Target: bacterial 3-ketoacyl-ACP reductase

Target sequence: MNINLKGPYFLSQALANWMIEQKKQGAAGPYRIVNTGSMSADTSSPARGEYCVSKAGVGMMTMLYADRLAEHGIGVFEIRPGIIKTDMTKVVTAKYDKLIADGLTPIKRWGMPEDIGLAVGAIAEGRLDFCTGQVLNVDGGFHLRRL

Starting minibinder: MDEPIAKTLKKEGDVVLFVLIFGFDDEGREVYTLYINEAFFDKNGKVRWKMKEITAYFPKDPDDDSVELEVKFKEFDSFEDAVIYVYSN

The predicted pose of the binder on its target:
Amino acid sequence: MNINLKGPYFLSQALANWMIEQKKQGAAGPYRIVNTGSMSADTSSPARGEYCVSKAGVGMMTMLYADRLAEHGIGVFEIRPGIIKTDMTKVVTAKYDKLIADGLTPIKRWGMPEDIGLAVGAIAEGRLDFCTGQVLNVDGGFHLRRL
Amino acid sequence: MDEPIAKTLKKEGDVVLFVLIFGFDDEGREVYTLYINEAFFDKNGKVRWKMKEITAYFPKDPDDDSVELEVKFKEFDSFEDAVIYVYSN
């Protein structure tokens, strides 16, 4: 499998360089970057290895850019959404209603975009600045290995 | 009315949030969407949010360097609405 990660890597680098230049020119900032990762690429759809490898690459980019940008006062974070009720997931609502009720997720409800909003809001407000490079699973505990 | 993030603003540009999402389109192209969300003050002094949404489509052929870009602009009455927009699709 030939996975093309060149584009996303270069786009992230161009963005980082642009941010550094803006801060040198006195931009108010602080800037904060949120990457959207995945606990796994196959939560509710047929997973492809390309997608899983690409999302693992996003995880590495989160770490690398958090490290690189810290000296510039730019925090870099990752959100990994769980099972979120959106227009894209509505076709599987009945399936996941049942699974969640039966304990698929420790918190027995769908995630909502509002749940993501609260997590991203904390980042944007600077409440997590000393946590740069961290990953927030916004998923009601779905990511946990349970016995 | 006064969301917590609005209380930290002293001027336009004081809060800029960048959200990066990676995925694939129906043709299997790698797709990177960058959302740039920035606070501004409307004519009444109320904090609102302007968003630039940049979508980059990368060809599957590794020897093809062409990148298709799509740019959209949106405004939101609150930061929460802006983030909900990003994660509702």
């Amino acid at each position: 499998m030939n996975i093309n990660l060149k584009g996303p890597y270069f786009l992230s680098q161009a963005l980082a360089n642009w941010m550094i230049e803006q801060k040198k020119q006195g931009a108010a900032g602080p800037y904060r970057i949120v990457n959207t990762g995945s606990m796994s690429a196959d939560t509710s759809s047929p997973a492809r290895g390309e997608y899983c490898v690409s999302k693992a690459g996003v995880g590495m980019m989160t770490m690398l850019y958090a490290d690189r940008l810290a000296e510039h006062g730019i925090g870099v974070f990752e959100i990994r959404p769980g099972i979120i009720k959106t227009d894209m997931t509505k076709v599987v609502t009945a399936k996941y209603d049942k699974l969640i009720a039966d304990g698929l997720t420790p918190i027995k409800r769908w995630g909502m975009p509002e749940d993501i909003g609260l997590a991203v809001g904390a980042i944007a407000e600077g409440r997590l600045d000393f946590c740069t490079g961290q990953v927030l699973n916004v998923d009601g505990g779905f990511h946990l290995r349970r016995l | 009315m006064d969301e917590p993030i609005a209380k930290t603003l002293k001027k336009e540009g004081d809060v800029v949030l960048f959200v990066l999402i990676f995925g694939f389109d129906d043709e299997g192209r790698e797709v990177y969407t960058l959302y740039i969300n920035e606070a501004f003050f409307d004519k009444n002094g109320k904090v609102r949010w302007k968003m630039k949404e940049i979508t980059a489509y990368f060809p599957k052929d590794p020897d093809d360097d062409s990148v298709e870009l799509e740019v959209k602009f949106k405004e939101f009455d609150s930061f929460e609405d802006a983030v909900i927009y990003v994660y509702s699709n």

All structures and binding effects described here were computed, not measured.

## Mutant 1: Phe22 to Glu

Relative to the starting design, Phe22 to Glu was predicted to bind about the same. On the binder's first strand, Phe22 had rested against target Pro8 and Ser54. Glu instead made a hydrogen bond to Ser54 and a salt bridge to target Lys55, so polar contacts may have made up for the lost packing. The starting design remained the incumbent.

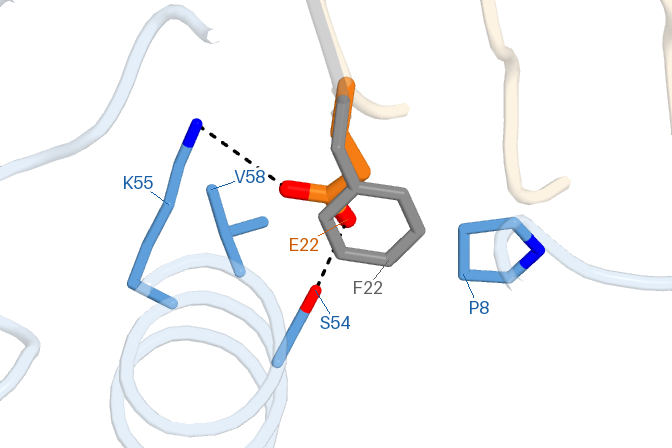
Phe22 to Glu, with the old side chain in gray, the new one in orange, and target Pro8, Ser54, Lys55 and Val58 in blue. The close-ups each come from a single predicted structure, whose polar contacts are dashed; the text goes by what most predictions agree on, which may be fewer bonds.

## Mutant 2: Phe24 to Thr

Phe24 to Thr seemed binding-neutral in the prediction. Further along the first strand, the ring had lain against target Glu50 and Tyr51, whereas Thr found no lasting partner. That packing apparently contributed little, and the incumbent stayed.

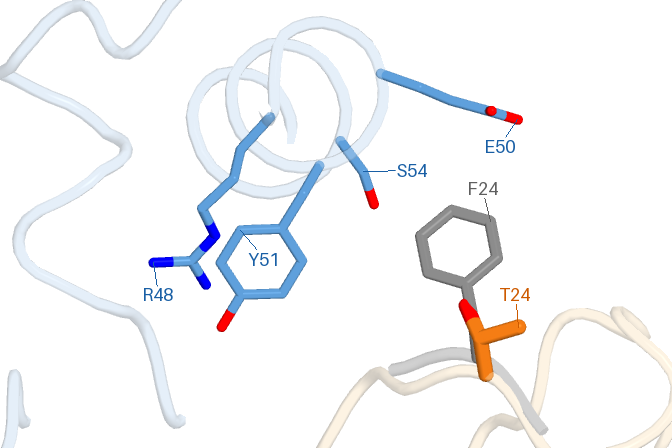
Phe24 to Thr beside target Arg48, Glu50, Tyr51 and Ser54.

## Mutant 3: Phe18 to Gly

Predicted engagement of the target intensified with Phe18 to Gly, which became the incumbent. In the middle of the first strand, Phe18 had contacted target Leu15, Trp18, Met19, Tyr31 and Ile33. Gly gave all that up but kept the backbone hydrogen bonds to target Arg32 and Val34.

The binder also shifted, bringing its Pro4 against target Glu125 and its Val16 against target Trp18. Plausibly the ring had been too bulky to let the rest of the binder settle. A side chain can touch many residues and still be in the way.

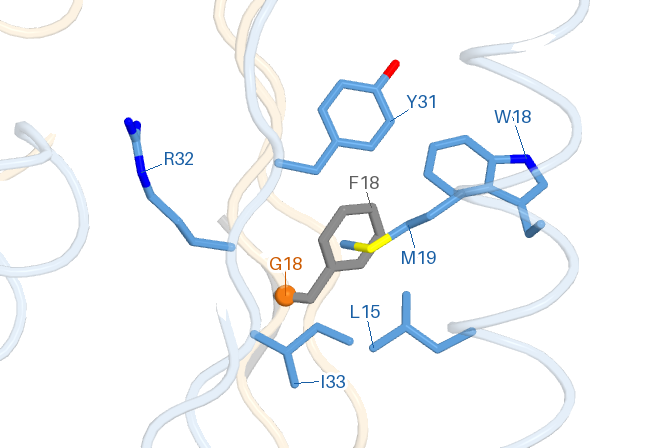
Phe18 to Gly among target Leu15, Trp18, Met19, Tyr31, Arg32 and Ile33.

## Mutant 4: Tyr87 to Trp, Ser88 to His

Under Tyr87 to Trp and Ser88 to His, the modelled interface became neither stronger nor weaker. At the end of the binder's second helix, Trp kept Tyr's packing with target Ile116 and Val120 but lost target Met39 and the hydrogen bond to target Thr36. In the adjoining loop, His leaned on target Pro113, which Ser had only grazed. Gains and losses may have cancelled, and neither mutation was kept.

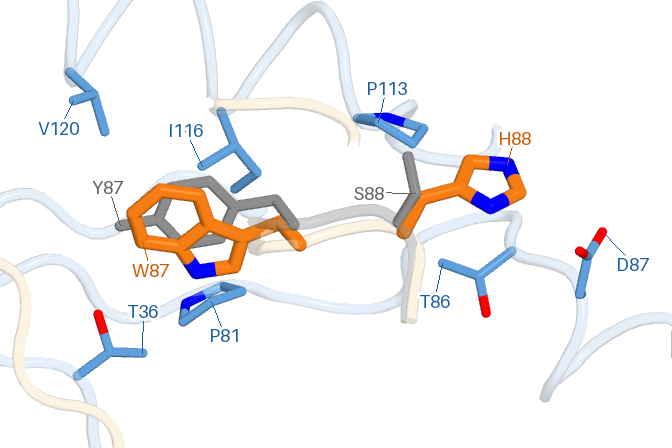
Tyr87 to Trp and Ser88 to His near target Thr36, Pro113, Ile116 and Val120.

## Mutant 5: Lys11 to Leu, Phe58 to Asp

Compared with the incumbent, Lys11 to Leu with Phe58 to Asp was predicted to bind worse, and both were dropped. In the first helix, Leu could not replace Lys11's hydrogen bond to the backbone of target Gly26. On the third strand, Asp lost Phe58's packing against target Gly7 and Phe10, a nonpolar patch with little to offer a carboxylate. Either loss could have been responsible.

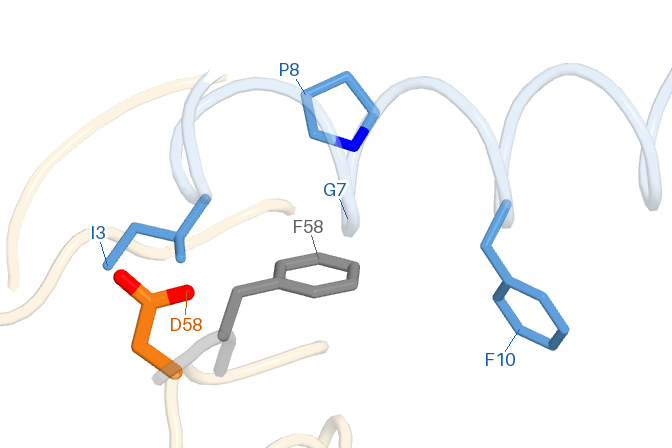
Phe58 to Asp near target Ile3, Gly7, Pro8 and Phe10.

## Mutant 6: Leu17 to Arg, Leu20 to Phe

Leu17 to Arg with Leu20 to Phe seemed to hurt computed binding, so the incumbent stayed. Both sit on the first strand. Arg traded target Arg32 and Ala124 for Tyr31, while Phe lost target Leu11 and Ser12 and a backbone hydrogen bond to Thr36. The binder moved, and its Val16 came unpaired from target Arg32. Charge repulsion from Arg32 or crowding by the new ring could have disturbed the strand pairing.

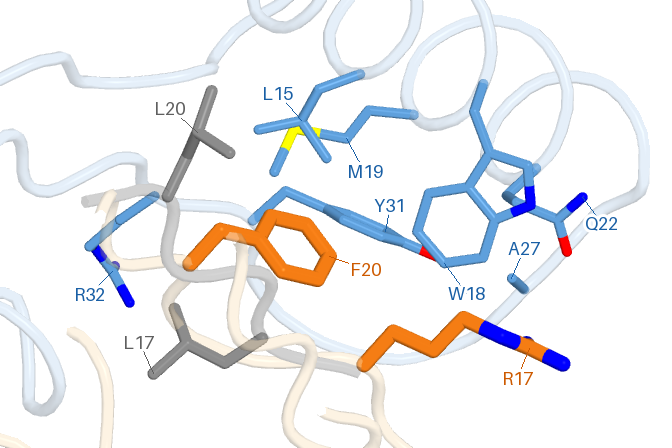
Leu17 to Arg and Leu20 to Phe, with the old binder laid onto the new pose, near target Leu15, Trp18, Tyr31 and Arg32.

## Mutant 7: Val19 to Ala

Modelled engagement waned with Val19 to Ala, and Val was retained. This first-strand residue had only brushed target Val34 and Thr36, and Ala still brushed Val34, so direct contacts explain little. Val favors strand geometry more than Ala does and may have helped hold the binding strand in shape.

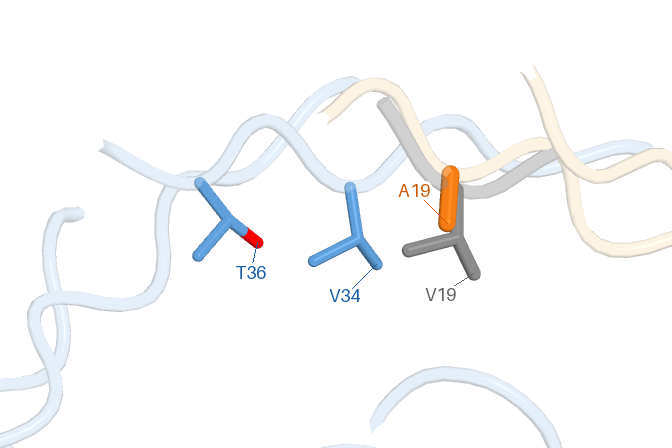
Val19 to Ala opposite target Val34 and Thr36.

## Mutant 8: Asp14 to Thr

Under Asp14 to Thr, the predicted interface became far stronger, and this mutant took over as incumbent. In the loop before the first strand, Asp had hydrogen-bonded to the backbone of target Ala28 and Gly29. Thr instead nestled against target Ala27, Gly29 and Tyr31, while binder Thr8, Glu12 and Val15 closed around target Pro30.

This stretch of the target is uncharged. A neutral side chain with a methyl group was probably easier to bury there than a carboxylate, allowing the neighboring residues to approach.

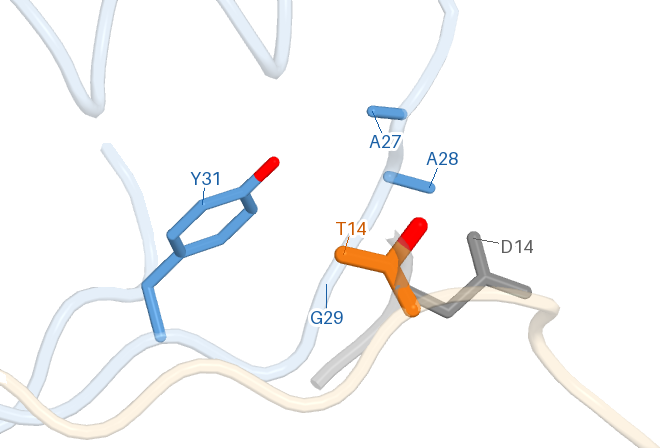
Asp14 to Thr beside target Ala27, Ala28, Gly29 and Tyr31.

## Mutant 9: Phe22 to Leu, Asp65 to Glu

Against the incumbent, Phe22 to Leu with Asp65 to Glu was expected to bind about equally, and neither was kept. Binder Phe22 by now lay against target Asn35, Val58 and Met61. Leu held on to Val58 and reached target Ser54, apparently an adequate substitute. In a binder loop, Glu65 just skimmed target Asn2, where Asp had made no consistent contact.

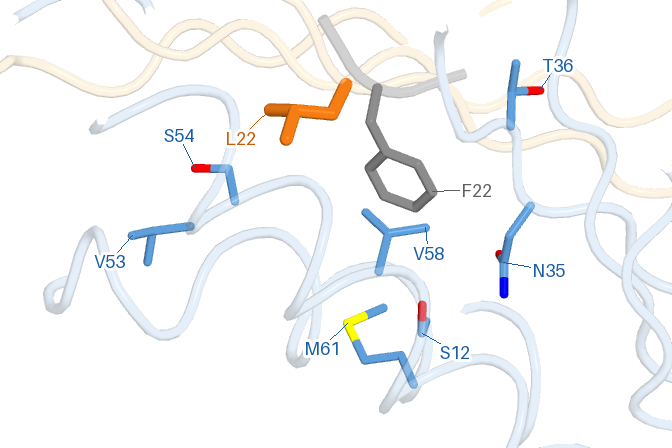
Phe22 to Leu among target Asn35, Ser54, Val58 and Met61.

## Mutant 10: Phe79 to Met

Phe79 to Met looked neutral for predicted binding and was not carried forward. From the second helix, both side chains covered target Val120, Gly121 and Ala124. That helical surface seemed to accept a flexible hydrophobic chain as readily as a ring.

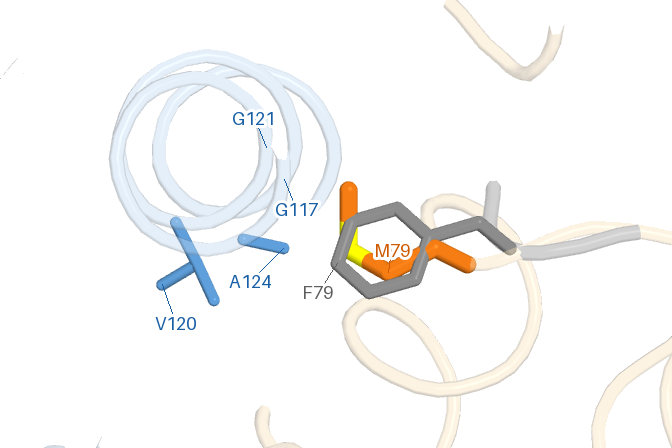
Phe79 to Met against target Gly117, Val120, Gly121 and Ala124.

## Mutant 11: Val83 to Leu

Computed engagement persisted essentially unchanged with Val83 to Leu, so Val stayed. The longer side chain, also on the second helix, kept target Gly117 and added Val120. However, binder Phe79 lost its own contact with Val120, suggesting that packing had merely been redistributed.

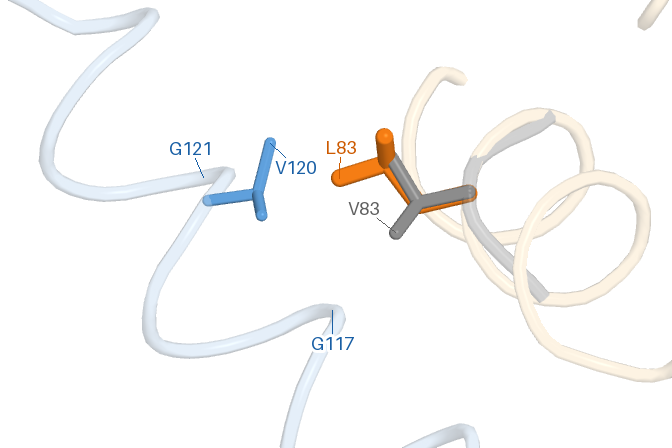
Val83 to Leu against target Gly117, Val120 and Gly121.

## Mutant 12: Phe24 to Met

Under Phe24 to Met, the predicted interface grew neither stronger nor weaker. Binder Phe24 had no stable partner in this incumbent, and Met scarcely reached target Glu50. As with Thr earlier, the position seemed to matter little, and Phe stayed.

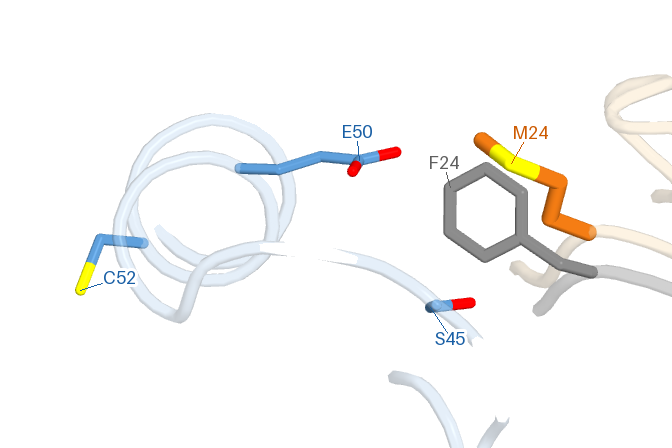
Phe24 to Met near target Ser45, Glu50 and Cys52.

## Mutant 13: Tyr32 to Asn, Glu80 to Leu

Relative to the incumbent, Tyr32 to Asn with Glu80 to Leu was predicted to bind better, and both were carried forward. On the second strand, Asn exchanged Tyr's packing with target Pro8 and Val53 for a hydrogen bond to the backbone of target Gly7. Binder Phe58 and Val67 also gained contact with target Phe10.

On the second helix, Glu80 had lacked a steady partner, whereas Leu covered target Gly117. A helical glycine leaves a shallow hollow that a nonpolar side chain can fill. Either mutation could have helped, but neither was tested alone.

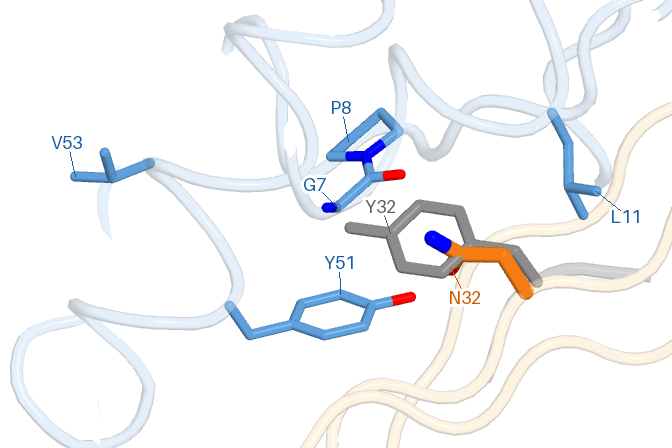
Tyr32 to Asn near target Gly7, Pro8, Leu11 and Val53.

## Mutant 14: Ile21 to Asn, Tyr87 to Gln

Ile21 to Asn with Tyr87 to Gln appeared to hurt modelled binding, and the pair was discarded. Both original residues had packed against target Thr36. On the first strand, Asn replaced that packing with a hydrogen bond. Gln87 touched target Pro113 and Ile116 but lost Thr36 altogether, hydrogen bond included. Since Trp87 had lost that bond without evident cost, reduced hydrophobic bulk at one or both positions seems the likelier cause.

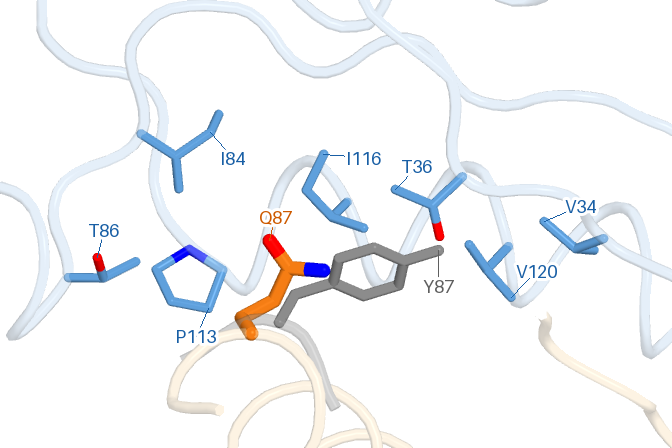
Tyr87 to Gln near target Thr36, Pro113, Ile116 and Val120.

## Mutant 15: Asp65 to Arg

Predicted engagement held steady with Asp65 to Arg, which was not kept. The loop Asp had by now formed a salt bridge with target Lys6, while Arg lay against target Asn4 instead. Tolerance of a charge reversal suggests the bridge was worth little, as is common for ion pairs exposed to water.

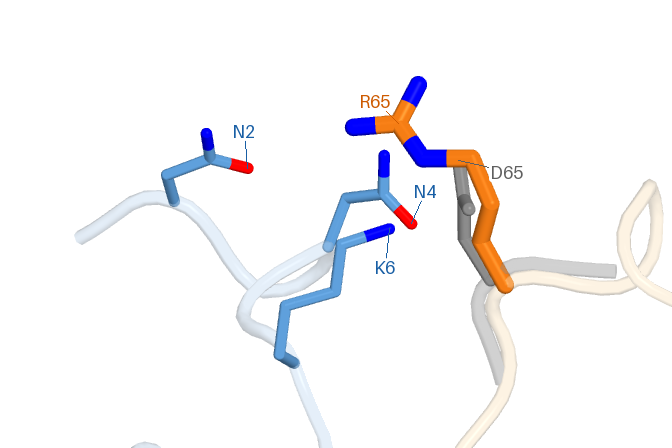
Asp65 to Arg beside target Asn2, Asn4 and Lys6.

## Mutant 16: Glu30 to Asp

Under Glu30 to Asp, the computed interface was about as strong as before, and Glu stayed. Shortening this second-strand side chain moved its contact from target Gly7 to Cys52. Binder Asn32 also lost its hydrogen bond to Gly7, which cautions against crediting that bond alone for the gain in mutant 13.

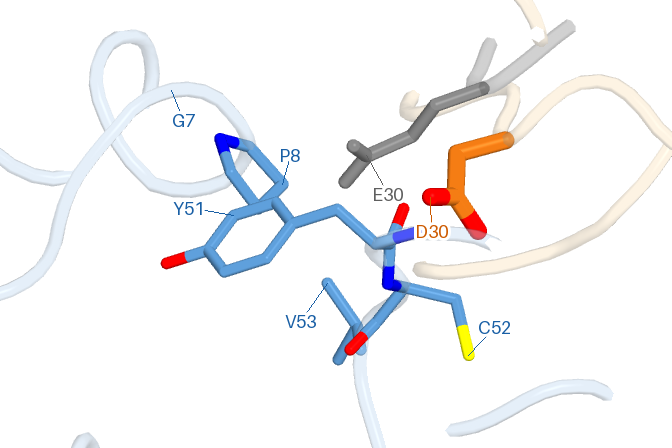
Glu30 to Asp near target Gly7, Pro8, Tyr51 and Cys52.

## Mutant 17: Val16 to Thr

Val16 to Thr was expected to bind much like the incumbent and was not adopted. Near the start of the first strand, Thr preserved both the packing with target Trp18 and Tyr31 and the backbone hydrogen bonds to target Pro30 and Arg32. It shares Val's size and beta-branched shape, which may have mattered more than polarity.

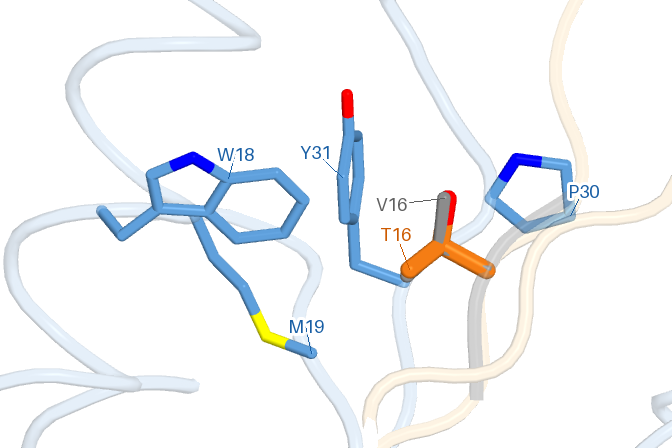
Val16 to Thr among target Trp18, Met19, Pro30 and Tyr31.

## Mutant 18: Val16 to Leu

Val16 to Leu seemed to weaken predicted binding and was dropped. Leu still reached target Trp18 and Tyr31, but its backbone hydrogen bond to target Pro30 was gone, and binder Thr8 and Val15 lost Pro30 too. Longer than Val or Thr and branched further out, Leu may have pried this end of the strand away.

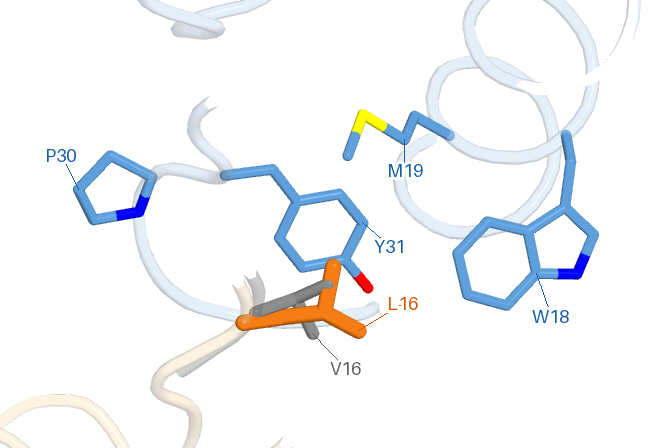
Val16 to Leu among target Trp18, Met19, Pro30 and Tyr31.

## Mutant 19: Gly18 to Ala

Modelled engagement was essentially unchanged with Gly18 to Ala, so Gly remained. The added methyl touched target Leu15, and the backbone bonds to target Arg32 and Val34 survived. Taken with the Phe result, this suggests that the position needed a small residue more than glycine's flexibility.

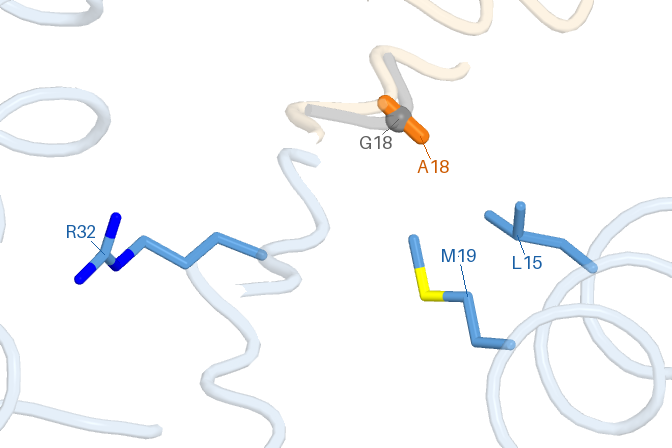
Gly18 to Ala near target Leu15, Met19 and Arg32.

## The best design and what the predictions favor

The best design was mutant 13, which carried Asp14 to Thr, Phe18 to Gly, Tyr32 to Asn and Glu80 to Leu. It was predicted to bind far better than the starting design, with a confidently modelled interface.

Its sequence: MDEPIAKTLKKEGTVVLGVLIFGFDDEGREVNTLYINEAFFDKNGKVRWKMKEITAYFPKDPDDDSVELEVKFKEFDSFLDAVIYVYSN

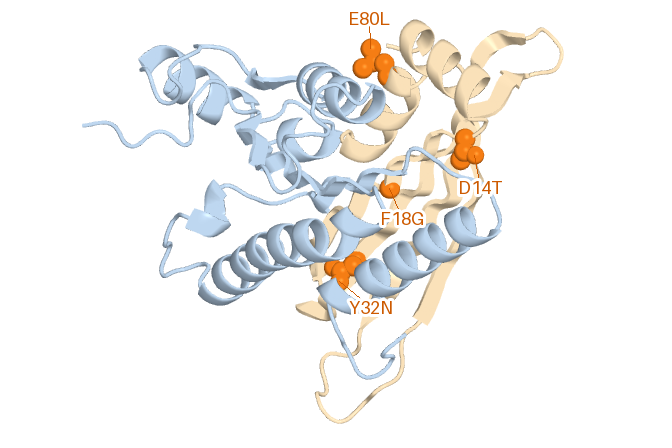
The whole final complex, with the target in pale blue, the binder in pale orange and the side chains that differ from the start as orange spheres.

The predictions favored a binder strand paired, through positions 16, 18 and 20, with the target backbone from Pro30 to Thr36. The clearest side-chain preferences lay along that stretch: neutral Thr at binder position 14, compact beta-branched Val or Thr at 16, Gly or Ala at 18, and Val over Ala at 19.

Hydrophobic packing flanked the strand. Binder Phe79, Leu80, Val83, Ile84 and Tyr87 covered the target helix from Pro113 to Ala124, while binder Leu20, Leu34, Ile36 and Phe58 met the target surface from Gly7 to Trp18. Support for binder Leu17, Leu20, Ile21, Asn32, Phe58, Leu80 and an aromatic at 87 came only from paired mutations, so it is less certain. Binder positions 22, 24, 30 and 65 tolerated every substitution tried.

The predictions argued against a carboxylate at binder position 14, extra length at 16, a bulky ring at 18 and, more tentatively, polar replacements for the hydrophobic residues at 17, 21, 58 and 87. Above all, they favored side chains that let the two backbones lie together, even at the price of some side-chain contacts.